Editing a minibinder against an Oceanithermus zinc-finger domain

The target was the C-terminal treble-clef zinc-finger domain of an elongation factor G-binding protein from Oceanithermus.

Target sequence: MAEDCDERSIIARYFPGTPPELWPAGEVLYFRDELGRIVLREAPLELRFEVLERVPSGKPVLCDACKRQRARHEAVFARAELPQADGRHYLYRTFCADTASCAERAEPRHLREILARVILH

The site lay across strands bearing the target's Val61, Phe77 and Tyr90 to Thr94. Around them, loops supplied Leu52, Arg54, Lys59, Leu82 and His89, and helices supplied Arg72 and Arg117.

Starting sequence of the 69-residue binder: SKIEELLKKLEEETDDPALIDDVKYNYRIKDYEELISLVEFLVEFNDDDDIIEEIYDELIEVVEEEEKQ

This is the structural model for those sequences.
């Protein structure tokens, strides 16, 4: 019941047709789950990225969350299923390997830009 | 079109059909922002292939030219 009092929960329960871009800003979570997936969440929007086996090997890459240029051992490639695509399409992104440190640097607006891809067709 | 020519070259250059399917998907739905981001991902993912980087550079020019119109 306490979770039902925030504005995003109220919109989800009572105004489910509201386009997500009109929702008030919520808490943006960016962390590793127990399976090592990179999770971005601003309820009800969520992406869970599986870390890919190929690692950056040569040139520096750009982290899509914190926008910092990373050396090859500081980054991972990852992909998440797009829920509107019936498991056929993925979102591919590059992240810092250390999600906790990256989360201290990442601006919520950049995390929201990634999450916004959930609602684009 | 120029974009379709570039995507065909990209498909010939990569061995990842799932990634190419997503490149084609984003072109089909006209999400050029994500199309560019995905090809940039491919440049980093295949960092030993300069041809992919050349395709990316050309793609940016073509998309920017279309946006000016």
């Amino acid at each position: 019941m306490a979770e039902d009092c925030d504005e995003r929960s109220i919109i989800a329960r009572y105004f489910p047709g509201t386009p997500p871009e009109l929702w008030p800003a919520g808490e943006v979570l960016y962390f590793r789950d127990e399976l090592g997936r990179i999770v971005l969440r601003e309820a009800p929007l969520e992406l869970r990225f599986e870390v890919l086996e190929r690692v950056p090997s040569g040139k520096p890459v750009l982290c899509d969350a914190c926008k910092r240029q990373r050396a090859r051992h500081e980054a991972v490639f990852a992909r998440a299923e797009l829920p509107q695509a019936d498991g056929r399409h993925y979102l591919y992104r590059t992240f810092c390997a250390d999600t906790a440190s990256c989360a201290e640097r990442a601006e919520p607006r950049h995390l929201r830009e990634i999450l916004a891809r959930v609602i684009l067709h | 079109s120029k974009i379709e020519e570039l995507l065909k070259k990209l498909e010939e250059e990569t061995d990842d059909p799932a990634l190419i399917d997503d490149v084609k998907y984003n072109y089909r739905i006209k999400d050029y922002e994500e199309l560019i981001s995905l090809v940039e991902f491919l440049v980093e993912f295949n960092d030993d292939d300069d041809i992919i980087e050349e395709i990316y550079d050309e793609l940016i020019e073509v998309v920017e030219e279309e946006e000016k119109q």

The binder faced this site with its second and third helices and neighbouring loops. Each trial was compared with the working design, the best sequence up to that point. All structures and effects on binding were computed, not measured.

Trial 1. With histidine in place of Phe41, in the third helix, the binder was predicted to fall far short of the working design. Phe41 had packed against the target's Phe77, Tyr92 and Arg93, whereas the variant could not be placed reliably on the target. A smaller, polar ring probably suited this largely aromatic patch poorly.

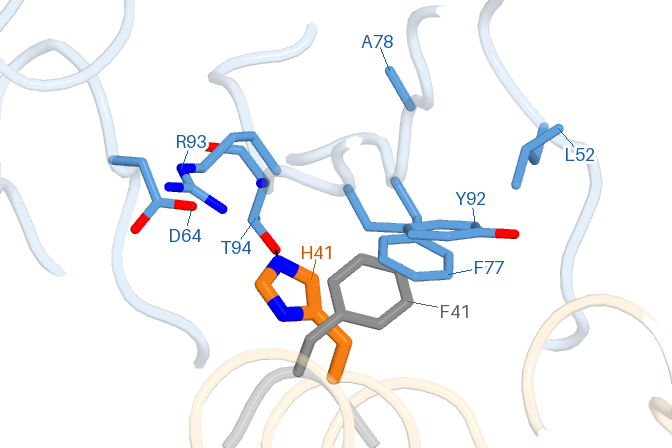
Histidine (orange) in place of the binder's Phe41 (gray), with the target's Phe77, Tyr92 and Arg93 among the residues in blue. Only one of the repeated predictions is pictured each time, with dashes for its possible hydrogen bonds; some don't hold up in repeat predictions, and the text doesn't count them.

Trial 2. Arginine in place of Asp22, in the second helix, was a predicted loss for binding. Aspartate had hydrogen-bonded to the target's His89 and Tyr90 backbone while packing against His89 and Tyr92. Arginine kept the bonds but lost the packing, suggesting that a short side chain fitted more snugly.

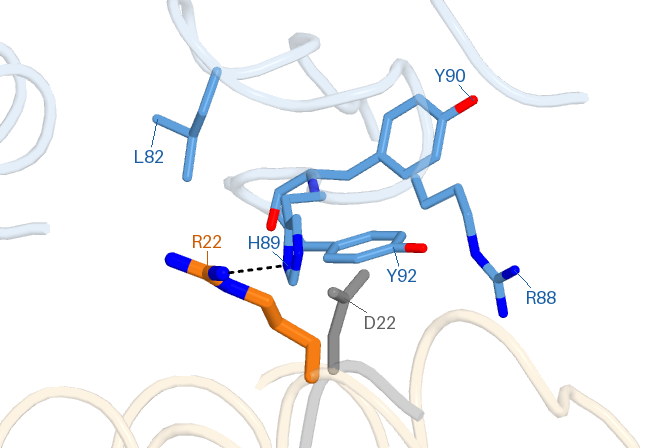
Arginine in place of Asp22, with the target's His89, Tyr90 and Tyr92.

Trial 3. With histidine in place of Phe45, in the third helix, the target was expected to be held far more weakly. Phe45 had rested against the target's Leu52, Arg54 and Phe77, with a backbone hydrogen bond to Arg54. No dependable binding arrangement emerged for histidine, perhaps because this surface needed a larger, nonpolar ring.

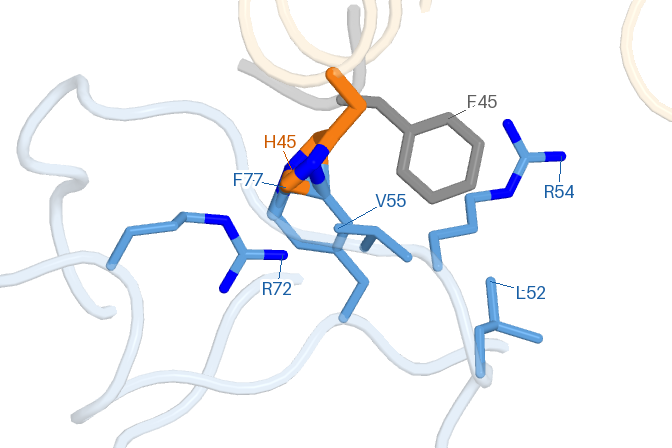
Histidine in place of Phe45, with the target's Leu52, Arg54 and Phe77.

Trial 4. Arginine in place of Tyr25, in the second helix, left a weaker predicted binder. Both side chains packed against the target's His89. Elsewhere, the binder's Glu44 and Asp47 gained hydrogen bonds, but Asp47 lost its bond to the target's Ser57 and Asp22 its packing against Tyr92. A flat aromatic ring may have supported this region better than a flexible, charged chain.

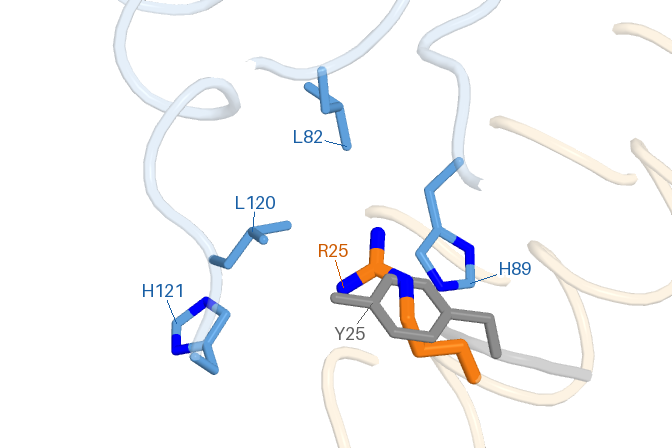
Arginine in place of Tyr25, with the target's Leu82 and His89.

Trial 5. Given aspartate in place of Phe45, the binder was computed to perform far below the working design. The ring that had covered the target's Leu52 and Phe77 was gone, and the complex could not be modelled with confidence. Any attraction to the target's Arg54 apparently could not replace that hydrophobic packing.

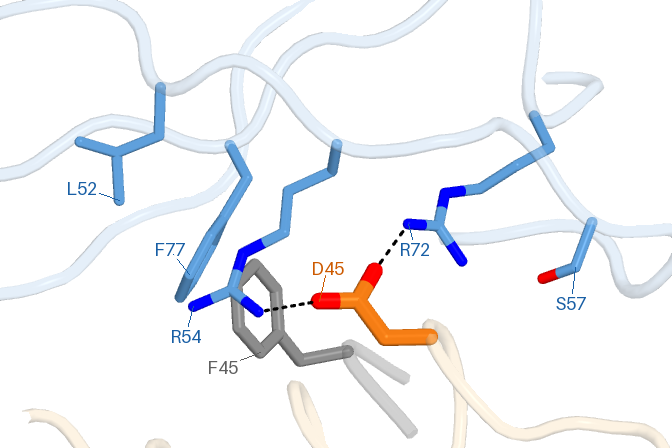
Aspartate in place of Phe45, with the target's Leu52, Arg54 and Phe77.

Trial 6. Tyrosine in place of Glu44, in the third helix, amounted to a large predicted loss. Like glutamate, it packed against the target's Val61 and Phe77, but it lacked the hydrogen bond to Thr94. A new bond from the binder's Asp22 to the target's Tyr92 did not compensate. The rigid ring may have fitted less well than a flexible chain.

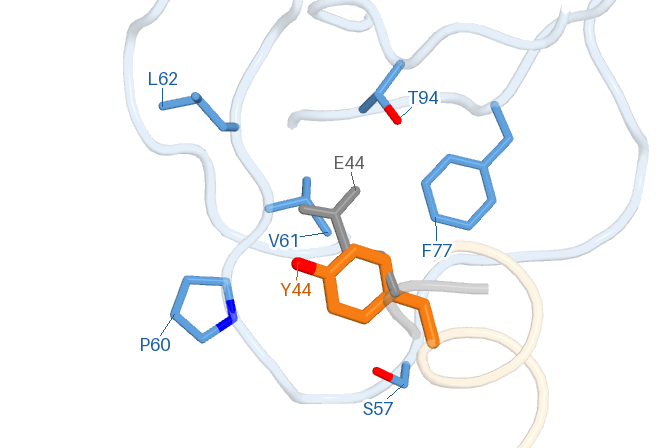
Tyrosine in place of Glu44, with the target's Val61, Phe77 and Thr94.

Trial 7. With tryptophan in place of Tyr25, the modelled hold on the target tightened. Tyrosine had packed against the target's His89 alone, while tryptophan also reached Leu82. Its broader ring system probably buried more nonpolar surface. Trp25 entered the working design.

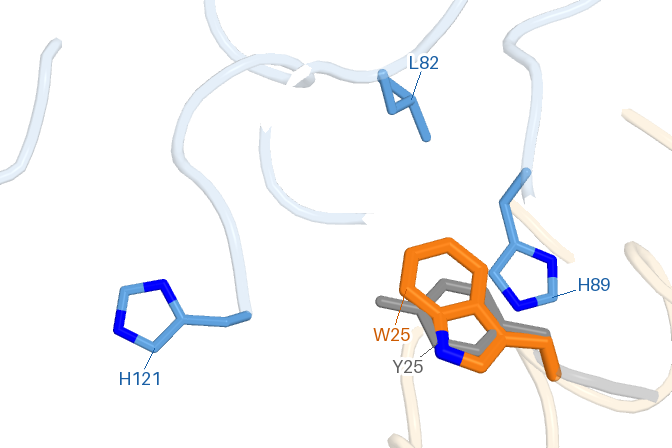
Tryptophan in place of Tyr25, with the target's Leu82 and His89.

Trial 8. Glutamine in place of Ala18, in the second helix, made a stronger predicted binder. Alanine had only grazed the target's Tyr92. Glutamine packed against Tyr90 and hydrogen-bonded to the Arg88 backbone, and the binder's Asp22 gained a bond to Tyr92. Greater reach and a polar tip plausibly explained the gain, and Gln18 was carried forward.

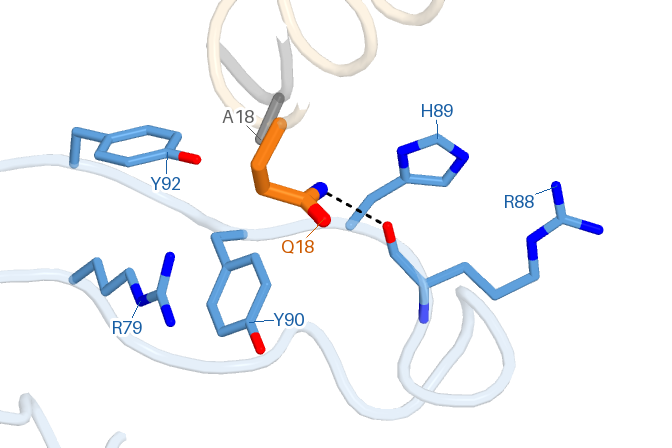
Glutamine in place of Ala18, with the target's Arg88, Tyr90 and Tyr92.

Trial 9. With isoleucine in place of Phe45, the binder underperformed the working design in the prediction. Isoleucine still met the target's Phe77 but lost Leu52 and Arg54, and the binder's Asp48 lost contact with the target's Lys59. Despite new contacts from the binder's Trp25 and Glu44, a compact, branched side chain seemed an inadequate substitute for the ring.

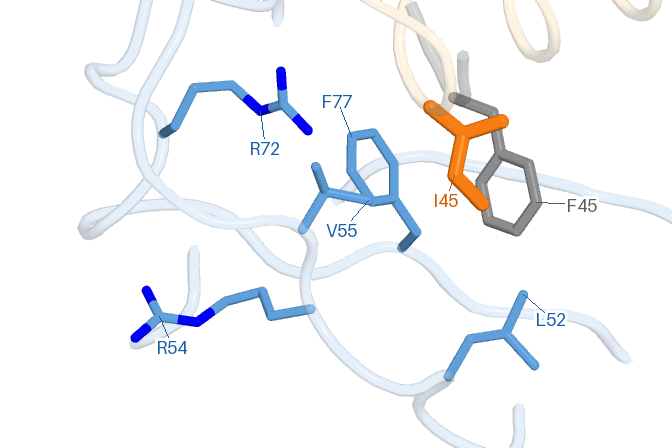
Isoleucine in place of Phe45, with the target's Leu52, Arg54 and Phe77.

Trial 10. Glutamate in place of Leu19, in the second helix, was a computed setback for binding. Either residue packed against the target's Tyr92, but a charged group was probably a poorer neighbour for that ring. The binder's Glu53 gained a salt bridge to the target's Lys59, while Asp48 lost its hydrogen bond there and Ile29 left the target's His121.

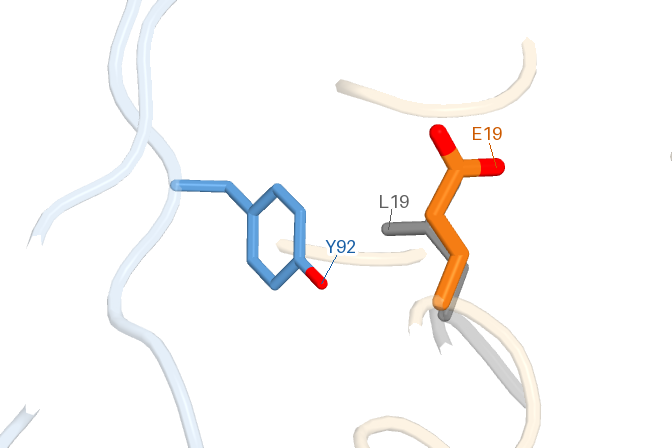
Glutamate in place of Leu19, with the target's Tyr92.

Trial 11. With tryptophan in place of Glu33, in the third helix, the predicted grip became much weaker. Glutamate had packed and formed a salt bridge with the target's Arg117, whereas tryptophan found no lasting partner. Farther along the helix, Glu44 and Phe45 lost contacts with the target's Val61, Leu52 and Arg54, suggesting that the bulky ring disturbed how the helix sat.

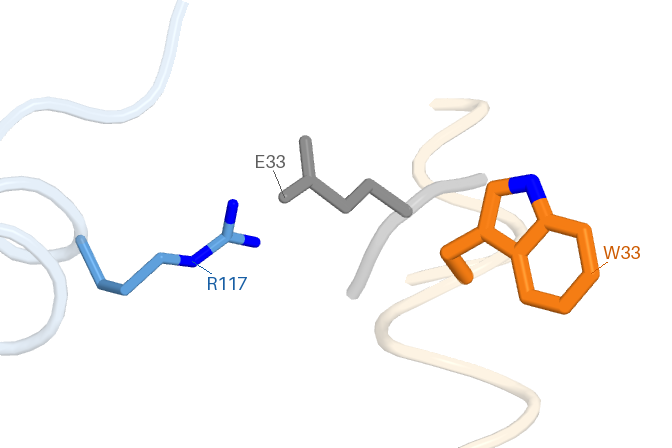
Tryptophan in place of Glu33, with the target's Arg117.

Trial 12. Leucine in place of Phe45 left the binder weaker in the prediction. It preserved the packing against the target's Arg54 and Phe77 and the backbone bond to Arg54, but missed Leu52. The binder's Asp48 again lost the target's Lys59. Hydrophobic character alone seemed insufficient without phenylalanine's reach.

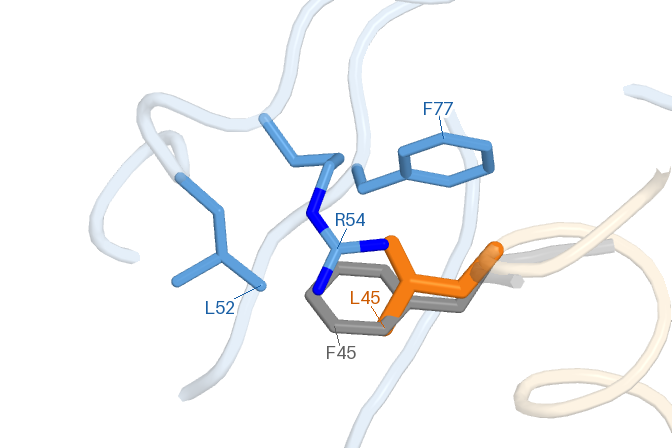
Leucine in place of Phe45, with the target's Leu52, Arg54 and Phe77.

Trial 13. With proline in place of Asp47, in the loop after the third helix, the binder was predicted to trail the working design by a wide margin. A hydrogen bond to the target's Ser57 backbone gave way to simple packing. The binder's Phe45 gained Val55 but lost Leu52 and its bond to Arg54, while Glu44 lost Val61. Proline's constrained backbone may have distorted the end of the helix.

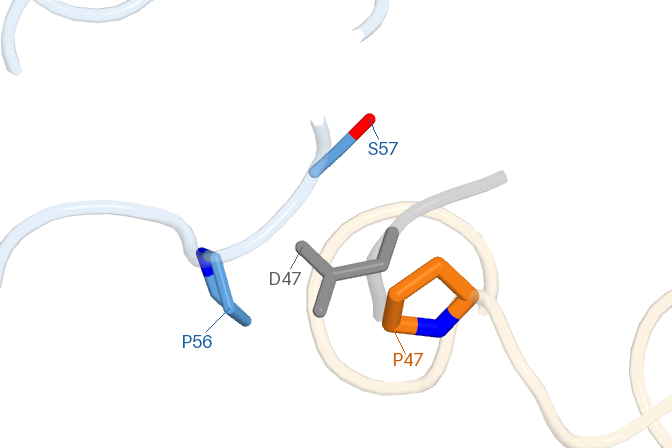
Proline in place of Asp47, with the target's Pro56 and Ser57.

Trial 14. Lysine in place of Asp22 was a severe predicted loss. Aspartate by then hydrogen-bonded to the target's His89, Tyr92 and Tyr90 backbone, but lysine yielded no convincing complex. As with arginine, a long, positive side chain appeared ill suited to this position.

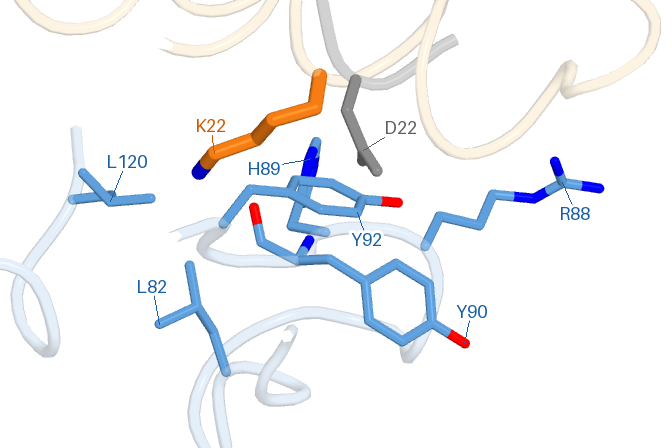
Lysine in place of Asp22, with the target's His89, Tyr90 and Tyr92.

Trial 15. With lysine in place of Glu33, the target was expected to be held about equally tightly. Lysine made no stable contact, giving up the salt bridge to the target's Arg117. That bridge therefore seemed dispensable, and its loss was unlikely to explain the result with tryptophan. The working design kept Glu33.

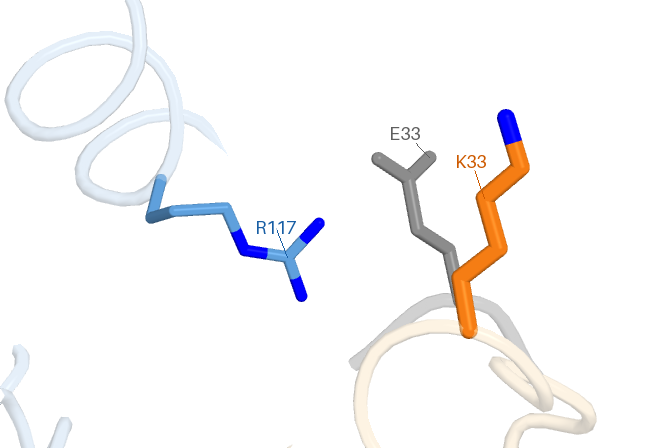
Lysine in place of Glu33, with the target's Arg117.

Trial 16. Isoleucine in place of Asp22 produced a far weaker predicted binder. It packed against the target's Tyr90 and Tyr92 but made none of aspartate's hydrogen bonds. The binder shifted, Gln18 lost the target's Arg88 and Tyr90, and Ile29 lost His121. Together, the variants at this position suggested a need for both compact shape and hydrogen bonding.

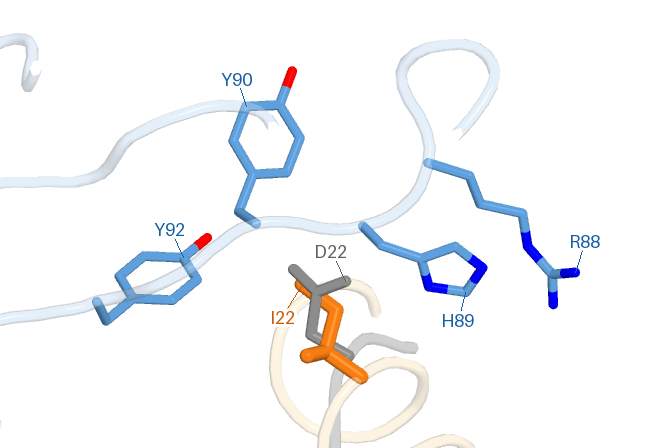
Isoleucine in place of Asp22, with the target's His89, Tyr90 and Tyr92.

Trial 17. With lysine in place of Glu44, the binder was predicted to outperform the working design. Glutamate by this stage only packed against the target's Val61 and Phe77. Lysine kept that packing, restored a hydrogen bond to Thr94 and added a backbone bond to Arg72, although the binder's Ile29 lost the target's His121. Its flexible stem and polar tip probably suited this mixed surface, and Lys44 was retained.

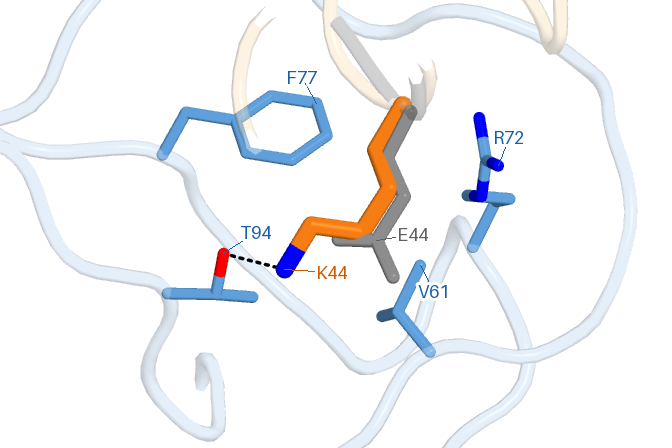
Lysine in place of Glu44, with the target's Val61, Arg72, Phe77 and Thr94.

Trial 18. Lysine in place of Glu34, in the third helix, was a heavy loss for modelled binding. Glutamate had formed salt bridges with the target's Arg93 and Arg117, and the variant had no reliable placement. Reversing the charge presumably turned attraction into repulsion.

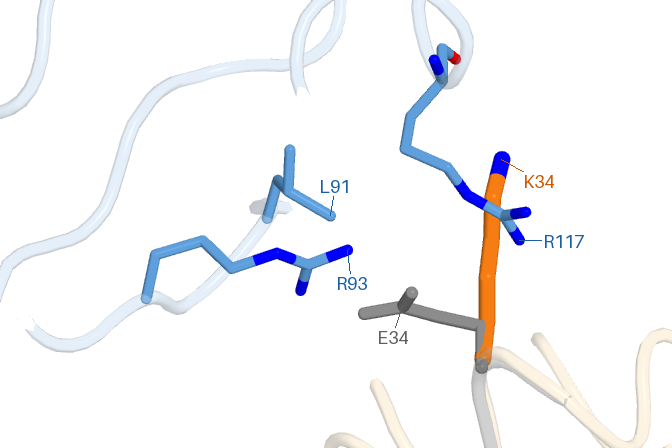
Lysine in place of Glu34, laid onto the earlier design's pose, with the target's Arg93 and Arg117.

Trial 19. With methionine in place of Phe41, the computed hold on the target weakened greatly. Methionine touched the same target residues, Phe77, Tyr92 and Arg93, so local contacts did not explain the drop. The binder's Phe45 gained Val55, but Lys44 lost its bonds to Arg72 and Thr94, and Asp48 its bond to Lys59. Phenylalanine's rigid ring may have helped to seat the helix.

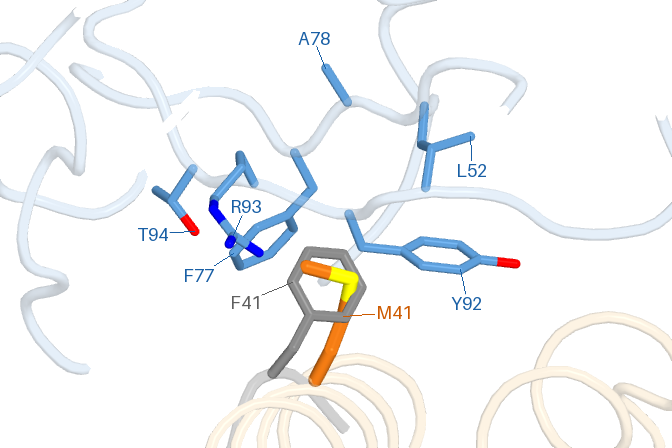
Methionine in place of Phe41, with the target's Phe77, Tyr92 and Arg93.

The best design carried Gln18, Trp25 and Lys44. It was predicted to bind far better than the starting design, and its interface was modelled with confidence.

Final sequence: SKIEELLKKLEEETDDPQLIDDVKWNYRIKDYEELISLVEFLVKFNDDDDIIEEIYDELIEVVEEEEKQ

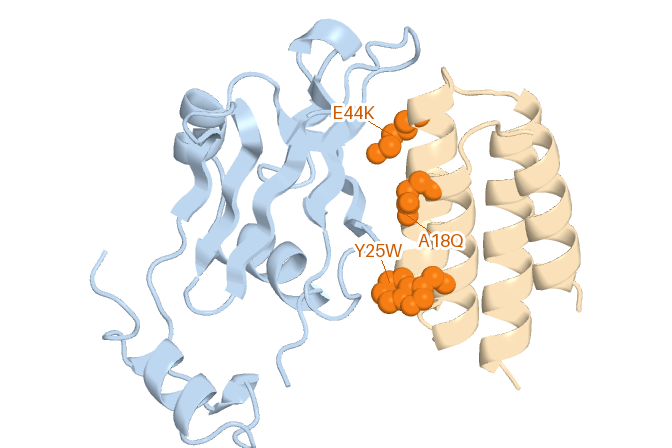
The final complex, with the target in pale blue, the binder in pale orange and the side chains that differ from the start as orange spheres.

The predictions favored phenylalanine at binder positions 41 and 45, covering the target's surface from Tyr92 across Phe77 to Leu52. They also favored two acidic anchors: a short aspartate at 22, bonding to His89, Tyr90 and Tyr92, and glutamate at 34, pairing with Arg93 and Arg117. Around these, they preferred glutamine at 18 to reach the Arg88 backbone, hydrophobic leucine at 19 against Tyr92, broad tryptophan at 25 over Leu82 and His89, and flexible lysine at 44 beside Val61 and Thr94.

They disfavored smaller, polar or nonaromatic replacements for the phenylalanines, positive charge at 22, 25 or 34, isoleucine at 22, negative charge at 19, bulky rings at 33 or 44, and proline at 47. Charge preference depended on the position: although the site was rich in arginine, lysine was tolerated at 33 and preferred at 44.